# Substitutions in a minibinder against methylmalonyl-CoA mutase

## The starting design

The starting design was a helical minibinder of 79 residues, modeled against a Pseudomonadota protein annotated as methylmalonyl-CoA mutase, possibly a single domain of it.

Target sequence: MMQPKGSILELCQVVRDMELALDHWTRVMGAGPFFVFDVPVLPGQIYRGAPTQVAMKVAFGFSGGLLIELLQQTNDGPSVFTEMLDRYGEGYHHVMLRIPYDDGVARLSGEGYAMAFSGRMPSGERFALFDTREGNGGYVELMEISTAMEALLDRMHAAHCAWDGIDRPVRSIADLG

Starting binder sequence: GVEELRAAVARGEEYLAELEEAIDEVRRRLVEEDPDSPELLAELARVRSAWEGAFVVHPFTRDALIRELRREAAEERRR

Predicted complex (target, then binder):
Amino acid sequence: MMQPKGSILELCQVVRDMELALDHWTRVMGAGPFFVFDVPVLPGQIYRGAPTQVAMKVAFGFSGGLLIELLQQTNDGPSVFTEMLDRYGEGYHHVMLRIPYDDGVARLSGEGYAMAFSGRMPSGERFALFDTREGNGGYVELMEISTAMEALLDRMHAAHCAWDGIDRPVRSIADLG
Amino acid sequence: GVEELRAAVARGEEYLAELEEAIDEVRRRLVEEDPDSPELLAELARVRSAWEGAFVVHPFTRDALIRELRREAAEERRR
């Protein structure tokens, strides 16, 4: 069962070398299988009040009910990802709270945290990362999770539950189709 | 609602078309400039990877719209 609504659904690690990270997270951590794809620069990305251009390679895999994201930014655009890499190196970056987007924004803004990065998925769903480093050493992500995204998460989780821990630990996103 | 889902489907179709155009453009540049360019080959791989992601996601968005249309039709028949 995936992490329930109201809880933390996802842990994201920022990485410099996706292949090395995938090897560690599958072989050592036992997470997976991972589904890998690229995200090009999308319009409307805002970093600390200014437009930015962020492209990335991402990999998603479950560890039990927790979704693990491995994120490698593939270009030089200013972002919450490069600011953490520059200061702390690779590793822990953010968690995603599985709560309604507007409720999350109200909660985090009400606590005085700043929205450091925001944008939209290609299909229009909003996402934001709040700078919560003083509280939890990283960021908190909020996302409008659509029915389509829920279905994809269910398929990734089902793949994890059926996985023997050995066969095809890294897969193309096309394998979910 | 239906209007939001129609917009999401339209944006997904537009995104797929943009990625297909980007793939075609990189392929043209490989043929015309340098078929062995490491930079162009890497860009092709990234745009194809992005296209695969969008291609996998889009049917789920379309299915969500179809389900909502059926739900609304059923509710209108009961009124």

All structures came from modeling, and the binding outcomes drawn from them were predictions rather than measurements.

The binder rested on the target with two helices. From the first, Arg11 hydrogen-bonded to the backbone of target Ser123, and Tyr15 lay against target Pro40, Leu42 and Pro122. Along the second, Arg46, Ser49 and Ala50 met the region around target Asp38 and Pro40, while Glu52 and Val56 met target Ser172 to Ala174. Further along, binder Val57, Phe60 and Ala64 faced the target helix spanning Thr147 to Arg155.

Each candidate was made from the current lead, initially the starting design, and compared with it.

## R11L + S49Q + V56I

R11L + S49Q + V56I was expected to hurt binding severely. Binder Arg11 had hydrogen-bonded to target Ser123, Ser49 to target Asp38, and Val56 had rested on target Ile173 and Ala174. Leucine cannot form a side-chain hydrogen bond, and glutamine and isoleucine need more room than the residues they replaced. The candidate could not be placed reliably, and no single substitution could be blamed.

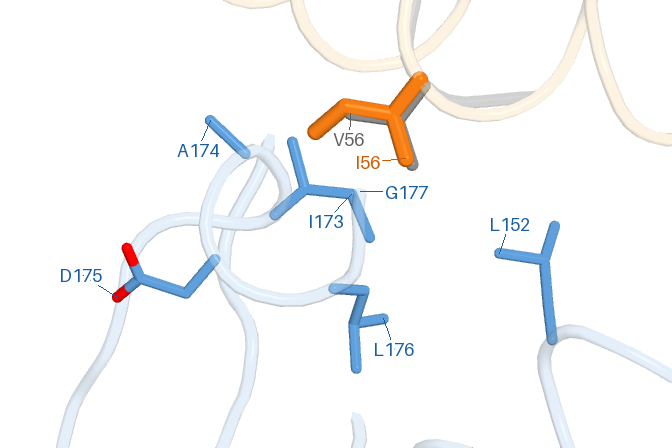
V56I overlaid on the earlier pose near target Ile173 and Ala174, with the old side chain gray, the new one orange and target residues blue. Here and below, any dashes link polar atoms that lie close in one sampled model; the text counts only contacts that most of the models share.

## A50P

With A50P, predicted binding was badly hurt. Binder Ala50 had sat against target Pro40, whereas the proline version found no dependable position. Proline lacks the amide hydrogen that a helix needs, so it probably distorted the second helix in the middle of the interface.

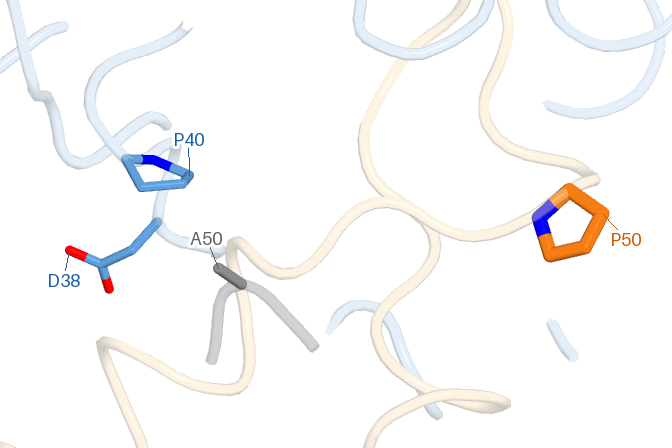
A50P overlaid on the earlier pose beside target Asp38 and Pro40.

## P59R

P59R was expected to help greatly, and the candidate became the current lead. Binder Pro59 had made no lasting contact, but arginine reached Gly177, the last residue of the target chain, and hydrogen-bonded to its backbone. A long, positively charged side chain plausibly suited the exposed oxygens there. The gain came even though binder Val57 and Ala64 loosened from target Leu152 and Thr147, respectively.

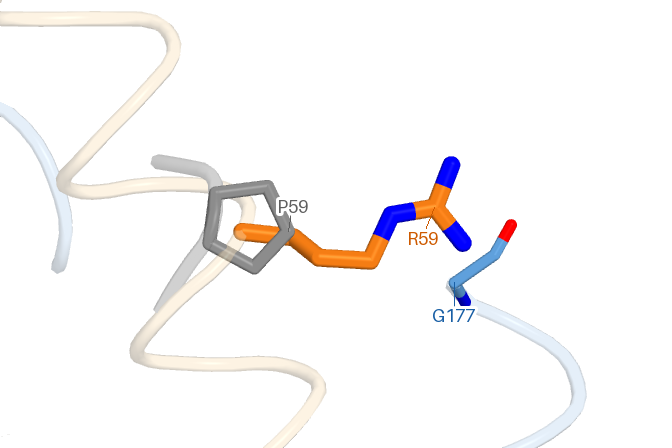
P59R beside target Gly177.

## R59M

R59M was predicted to hurt considerably. Methionine kept much of the length of binder Arg59 but lacked its charge and could not donate the hydrogen bond to target Gly177. The modeled complex became uncertain, suggesting that the earlier gain owed something to arginine itself and not merely to removing proline.

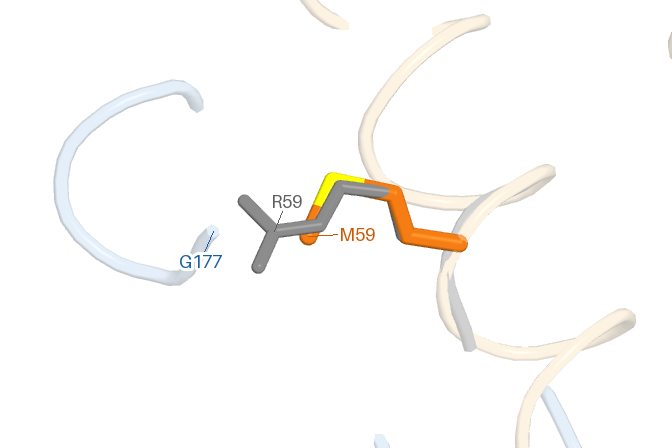
R59M overlaid on the earlier pose near target Gly177.

## V57R

The expected effect of V57R was a large loss of binding. Binder Val57 had only grazed target Ser123 and Leu152, yet with arginine no convincing arrangement emerged. A long, charged side chain may have been hard to accommodate beside the nonpolar leucine.

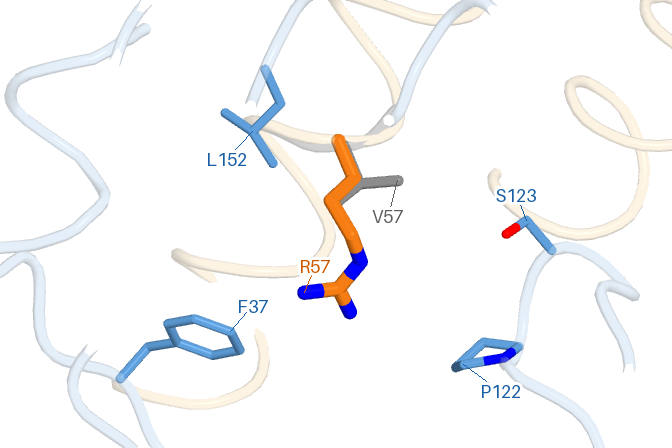
V57R overlaid on the earlier pose among target Phe37, Pro122, Ser123 and Leu152.

## A50I + G53H + A64S

Together, A50I + G53H + A64S were expected to hurt substantially. Binder Ala50 had contacted target Pro40, while Gly53 had lain just within reach of target Phe37 and Ile173, and Ala64 of target Thr147. The new model was unreliable. Isoleucine may have crowded the target proline, or histidine may have been too polar for its surroundings, but the effects could not be separated.

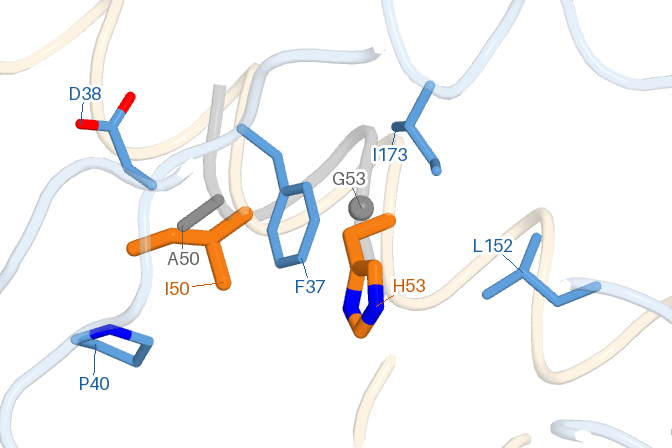
G53H and A50I near target Phe37, Asp38, Pro40 and Ile173.

## S49A + R59A + F60M

S49A + R59A + F60M hurt the predicted interaction heavily. The alanines removed the binder groups that had hydrogen-bonded to target Asp38 and Gly177. Methionine replaced the ring of binder Phe60, which had covered target Ala148, Ala151, Leu152 and Arg155. Any of these losses could have left the binder without a well-defined position.

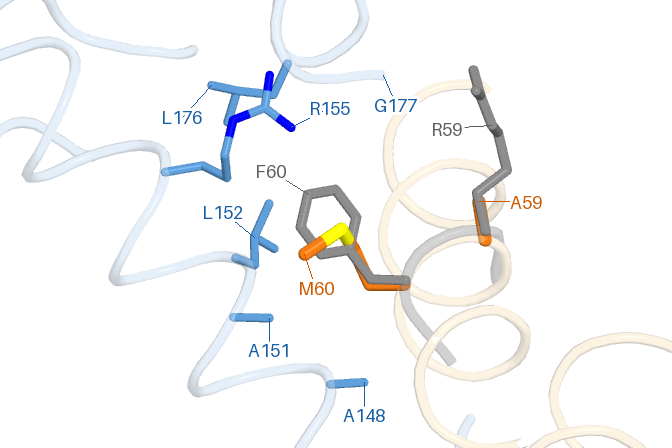
F60M and R59A overlaid on the earlier pose near target Ala148, Leu152, Arg155 and Gly177.

## A64R

On its own, A64R was expected to hurt markedly. Binder Ala64 had made only marginal contact with target Thr147, and the arginine candidate could not be positioned with confidence. So light a contact did little to explain so large a loss.

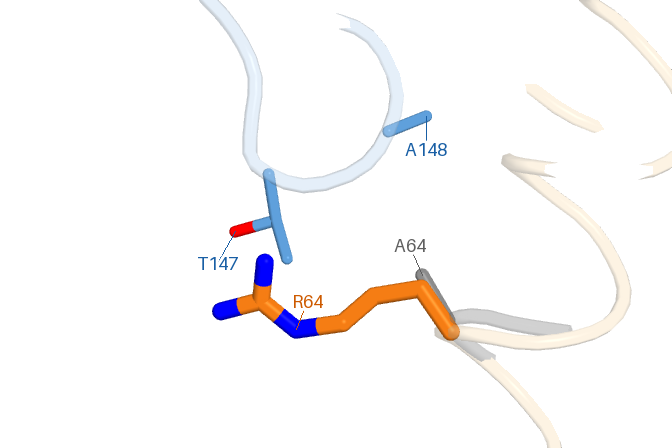
A64R overlaid on the earlier pose beside target Thr147 and Ala148.

## S49V + G53E + F60L

For S49V + G53E + F60L, the prediction was that binding would be hurt sharply. Valine lacked the hydroxyl that binder Ser49 had offered target Asp38, glutamate brought a charge toward target Phe37 and Ile173, and leucine offered the target helix less surface than phenylalanine. Each was a plausible liability, and no trustworthy complex was available to distinguish them.

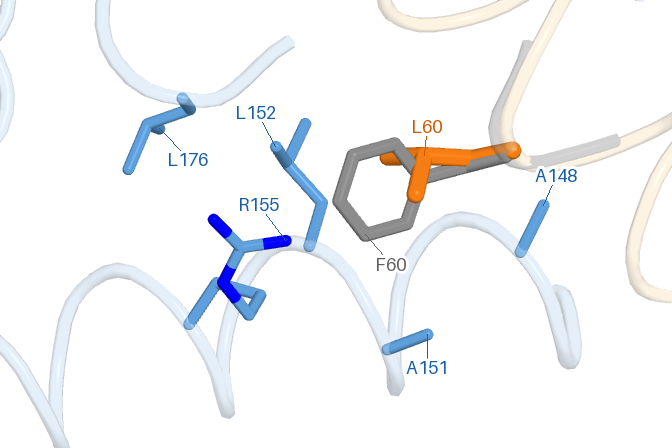
F60L overlaid on the earlier pose against target Ala148, Ala151, Leu152 and Arg155.

## Y15I + R46Y + V57L

The combination Y15I + R46Y + V57L was also expected to hurt a great deal. Binder Tyr15 had spanned target Pro40, Leu42 and Pro122, a patch that isoleucine would probably cover less fully. Tyrosine removed the positive charge of binder Arg46 from beside target Asp38, and leucine enlarged a side chain that had skimmed target Leu152. The placement was uncertain, leaving the cause unresolved.

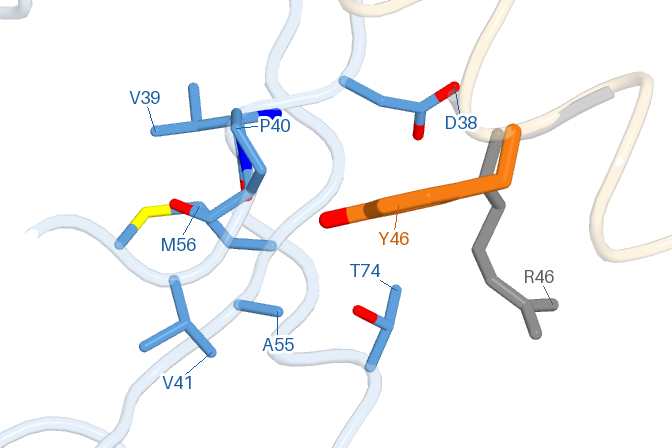
R46Y near target Asp38, Pro40 and Thr74.

## E52L

E52L was predicted to hurt binding by a wide margin. Binder Glu52 had hydrogen-bonded to target Ser172 and rested against Ala174. Leucine could not form that bond, and the candidate had no settled position. This site may have favored a long, polar side chain.

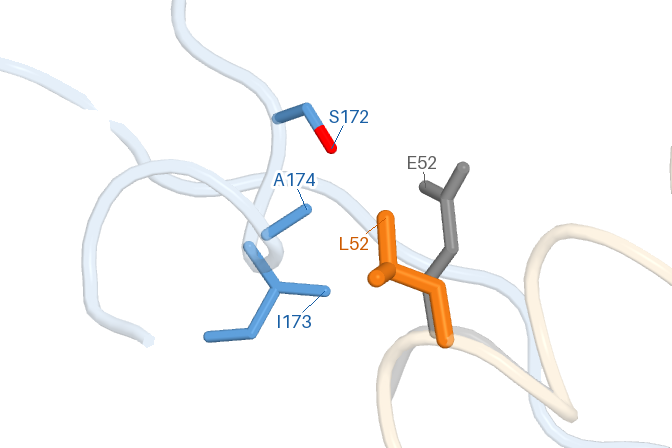
E52L overlaid on the earlier pose beside target Ser172, Ile173 and Ala174.

## E52L + G53Y + R59N

When E52L + G53Y + R59N were combined, the expected harm was again large, and the complex was poorly defined. Leucine gave up the bond to target Ser172, and asparagine was probably too short to reach target Gly177. Because E52L had hurt by itself, the result said little about placing tyrosine near target Phe37 and Ile173.

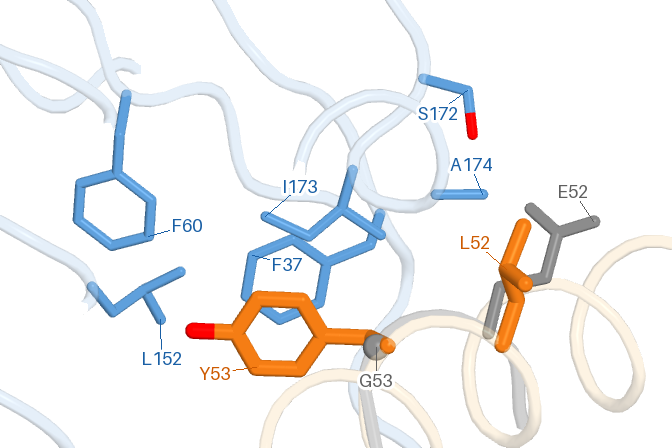
G53Y and E52L overlaid on the earlier pose near target Phe37, Ser172 and Ile173.

## G12H + G53F + T61Q

G12H + G53F + T61Q was expected to help, and this candidate replaced the current lead, retaining Arg59. Where binder Gly53 had offered almost nothing, phenylalanine nestled against target Phe37, Met149 and Ile173, a nonpolar group well suited to an aromatic ring. Binder His12, at a previously unengaged position, hydrogen-bonded to target Ser123. Binder Gln61 did likewise and also leaned on target Ala148, which threonine had only brushed.

Elsewhere, binder Arg46 regained a contact with target Thr74 and Val56 reached target Leu176. Binder Glu52 lost its bond to target Ser172, and Arg59 now only grazed target Gly177. The new packing and hydrogen bonds presumably outweighed these losses, although no substitution could be credited individually.

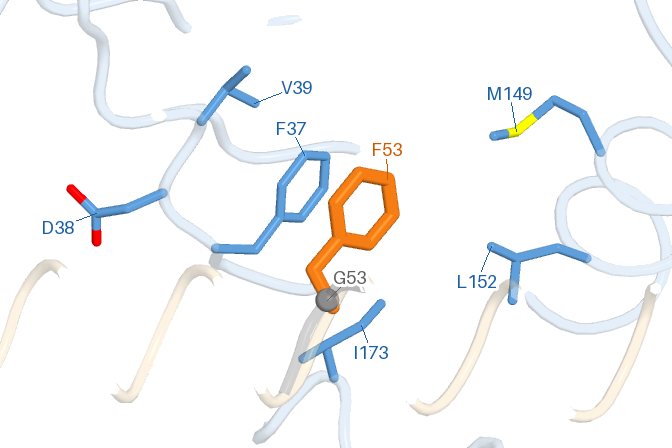
G53F among target Phe37, Met149 and Ile173.

## Y15L + F60M + A64P

Y15L + F60M + A64P was expected to hurt profoundly, with no credible bound arrangement. The candidate lost the binder rings that had covered the patches around target Pro40 and Leu152. It also put proline into the second helix near target Thr147. Reduced packing, helix distortion or both may have been responsible.

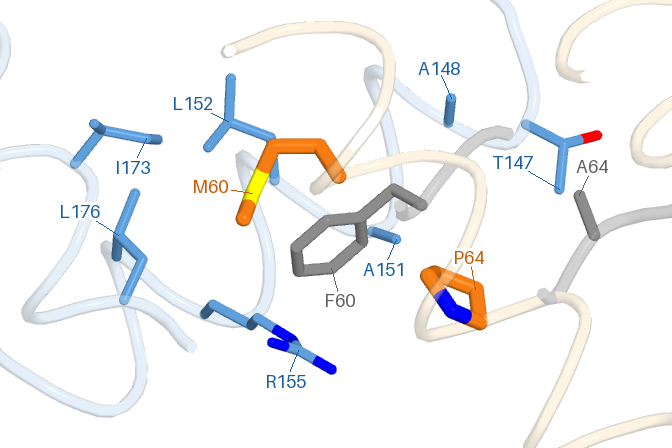
F60M and A64P near target Thr147, Ala148, Leu152 and Arg155.

## R59T

Predicted binding was hurt severely by R59T. Binder Arg59 had by then kept only a faint contact with target Gly177, yet threonine left the complex unresolved. The contacts alone did not account for this, though the loss of positive charge may have mattered, as with methionine.

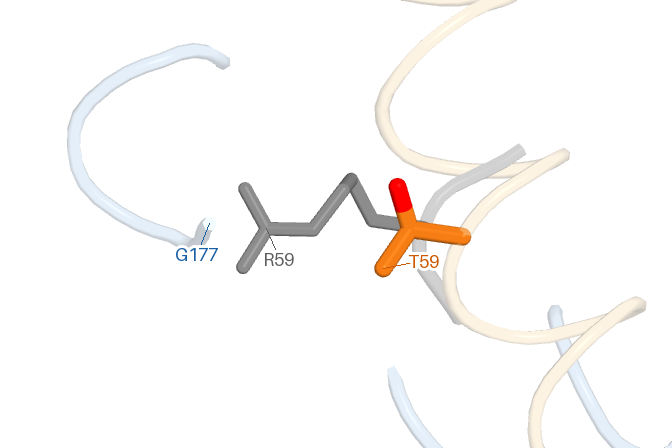
R59T near target Gly177.

## R46I + E52S + R59Y

R46I + E52S + R59Y was expected to hurt strongly. Binder Arg46 had lain against target Asp38 and Thr74, while Glu52 and Arg59 had been only loosely engaged near target Ser172 and Gly177. All three charges were removed, and the binder could not be docked convincingly. Earlier results made the loss of Arg59 a plausible contributor.

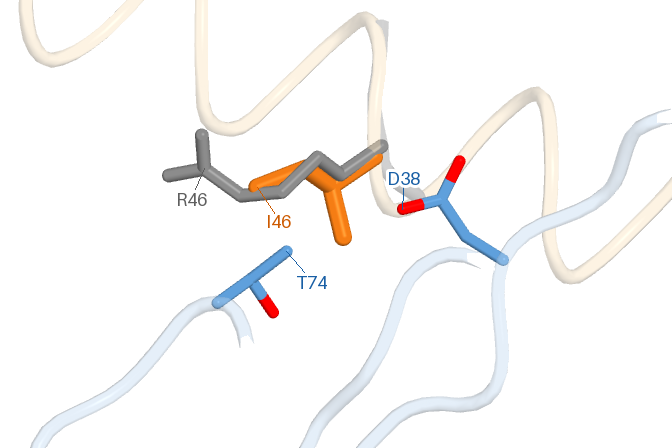
R46I overlaid on the earlier pose beside target Asp38 and Thr74.

## The resulting design

The best design carried G12H + G53F + P59R + T61Q. Its interface was modeled with confidence, and it was predicted to bind far better than the starting design.

Final binder sequence: GVEELRAAVARHEEYLAELEEAIDEVRRRLVEEDPDSPELLAELARVRSAWEFAFVVHRFQRDALIRELRREAAEERRR

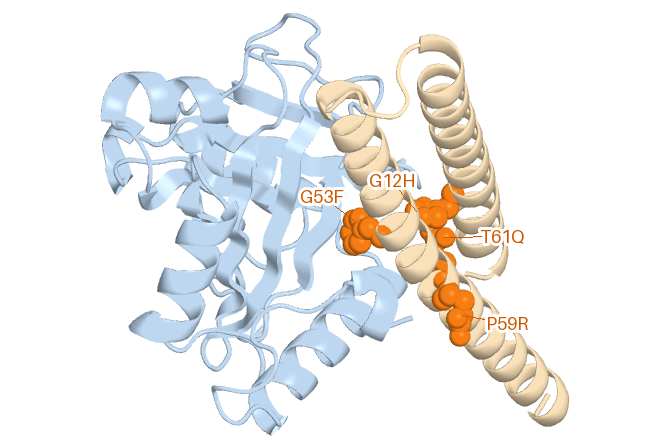
The whole final complex, with the target pale blue, the binder pale orange and the side chains that differ from the start as orange spheres.

## What the predictions favored for this target

The favored interface had aromatic binder residues on three largely nonpolar patches: Tyr15 on target Pro40, Leu42 and Pro122; Phe53 on target Phe37, Met149 and Ile173; and Phe60 on the target helix around Leu152. Small binder Ala50 fitted beside target Pro40, and Val56 against target Ile173 and Leu176. Polar side chains complemented this packing, with binder Arg11, His12 and Gln61 hydrogen-bonding to target Ser123, and Ser49 bonding to target Asp38 alongside Arg46. Most of these positions were changed only in combination, so their individual requirements remained inferences.

Single substitutions gave the clearest guidance. The predictions favored arginine at binder position 59, near target Gly177, over proline, methionine or threonine. They argued against proline at binder position 50, leucine in place of Glu52, and arginine at 57 or 64, showing that even lightly engaged positions were not necessarily free to change.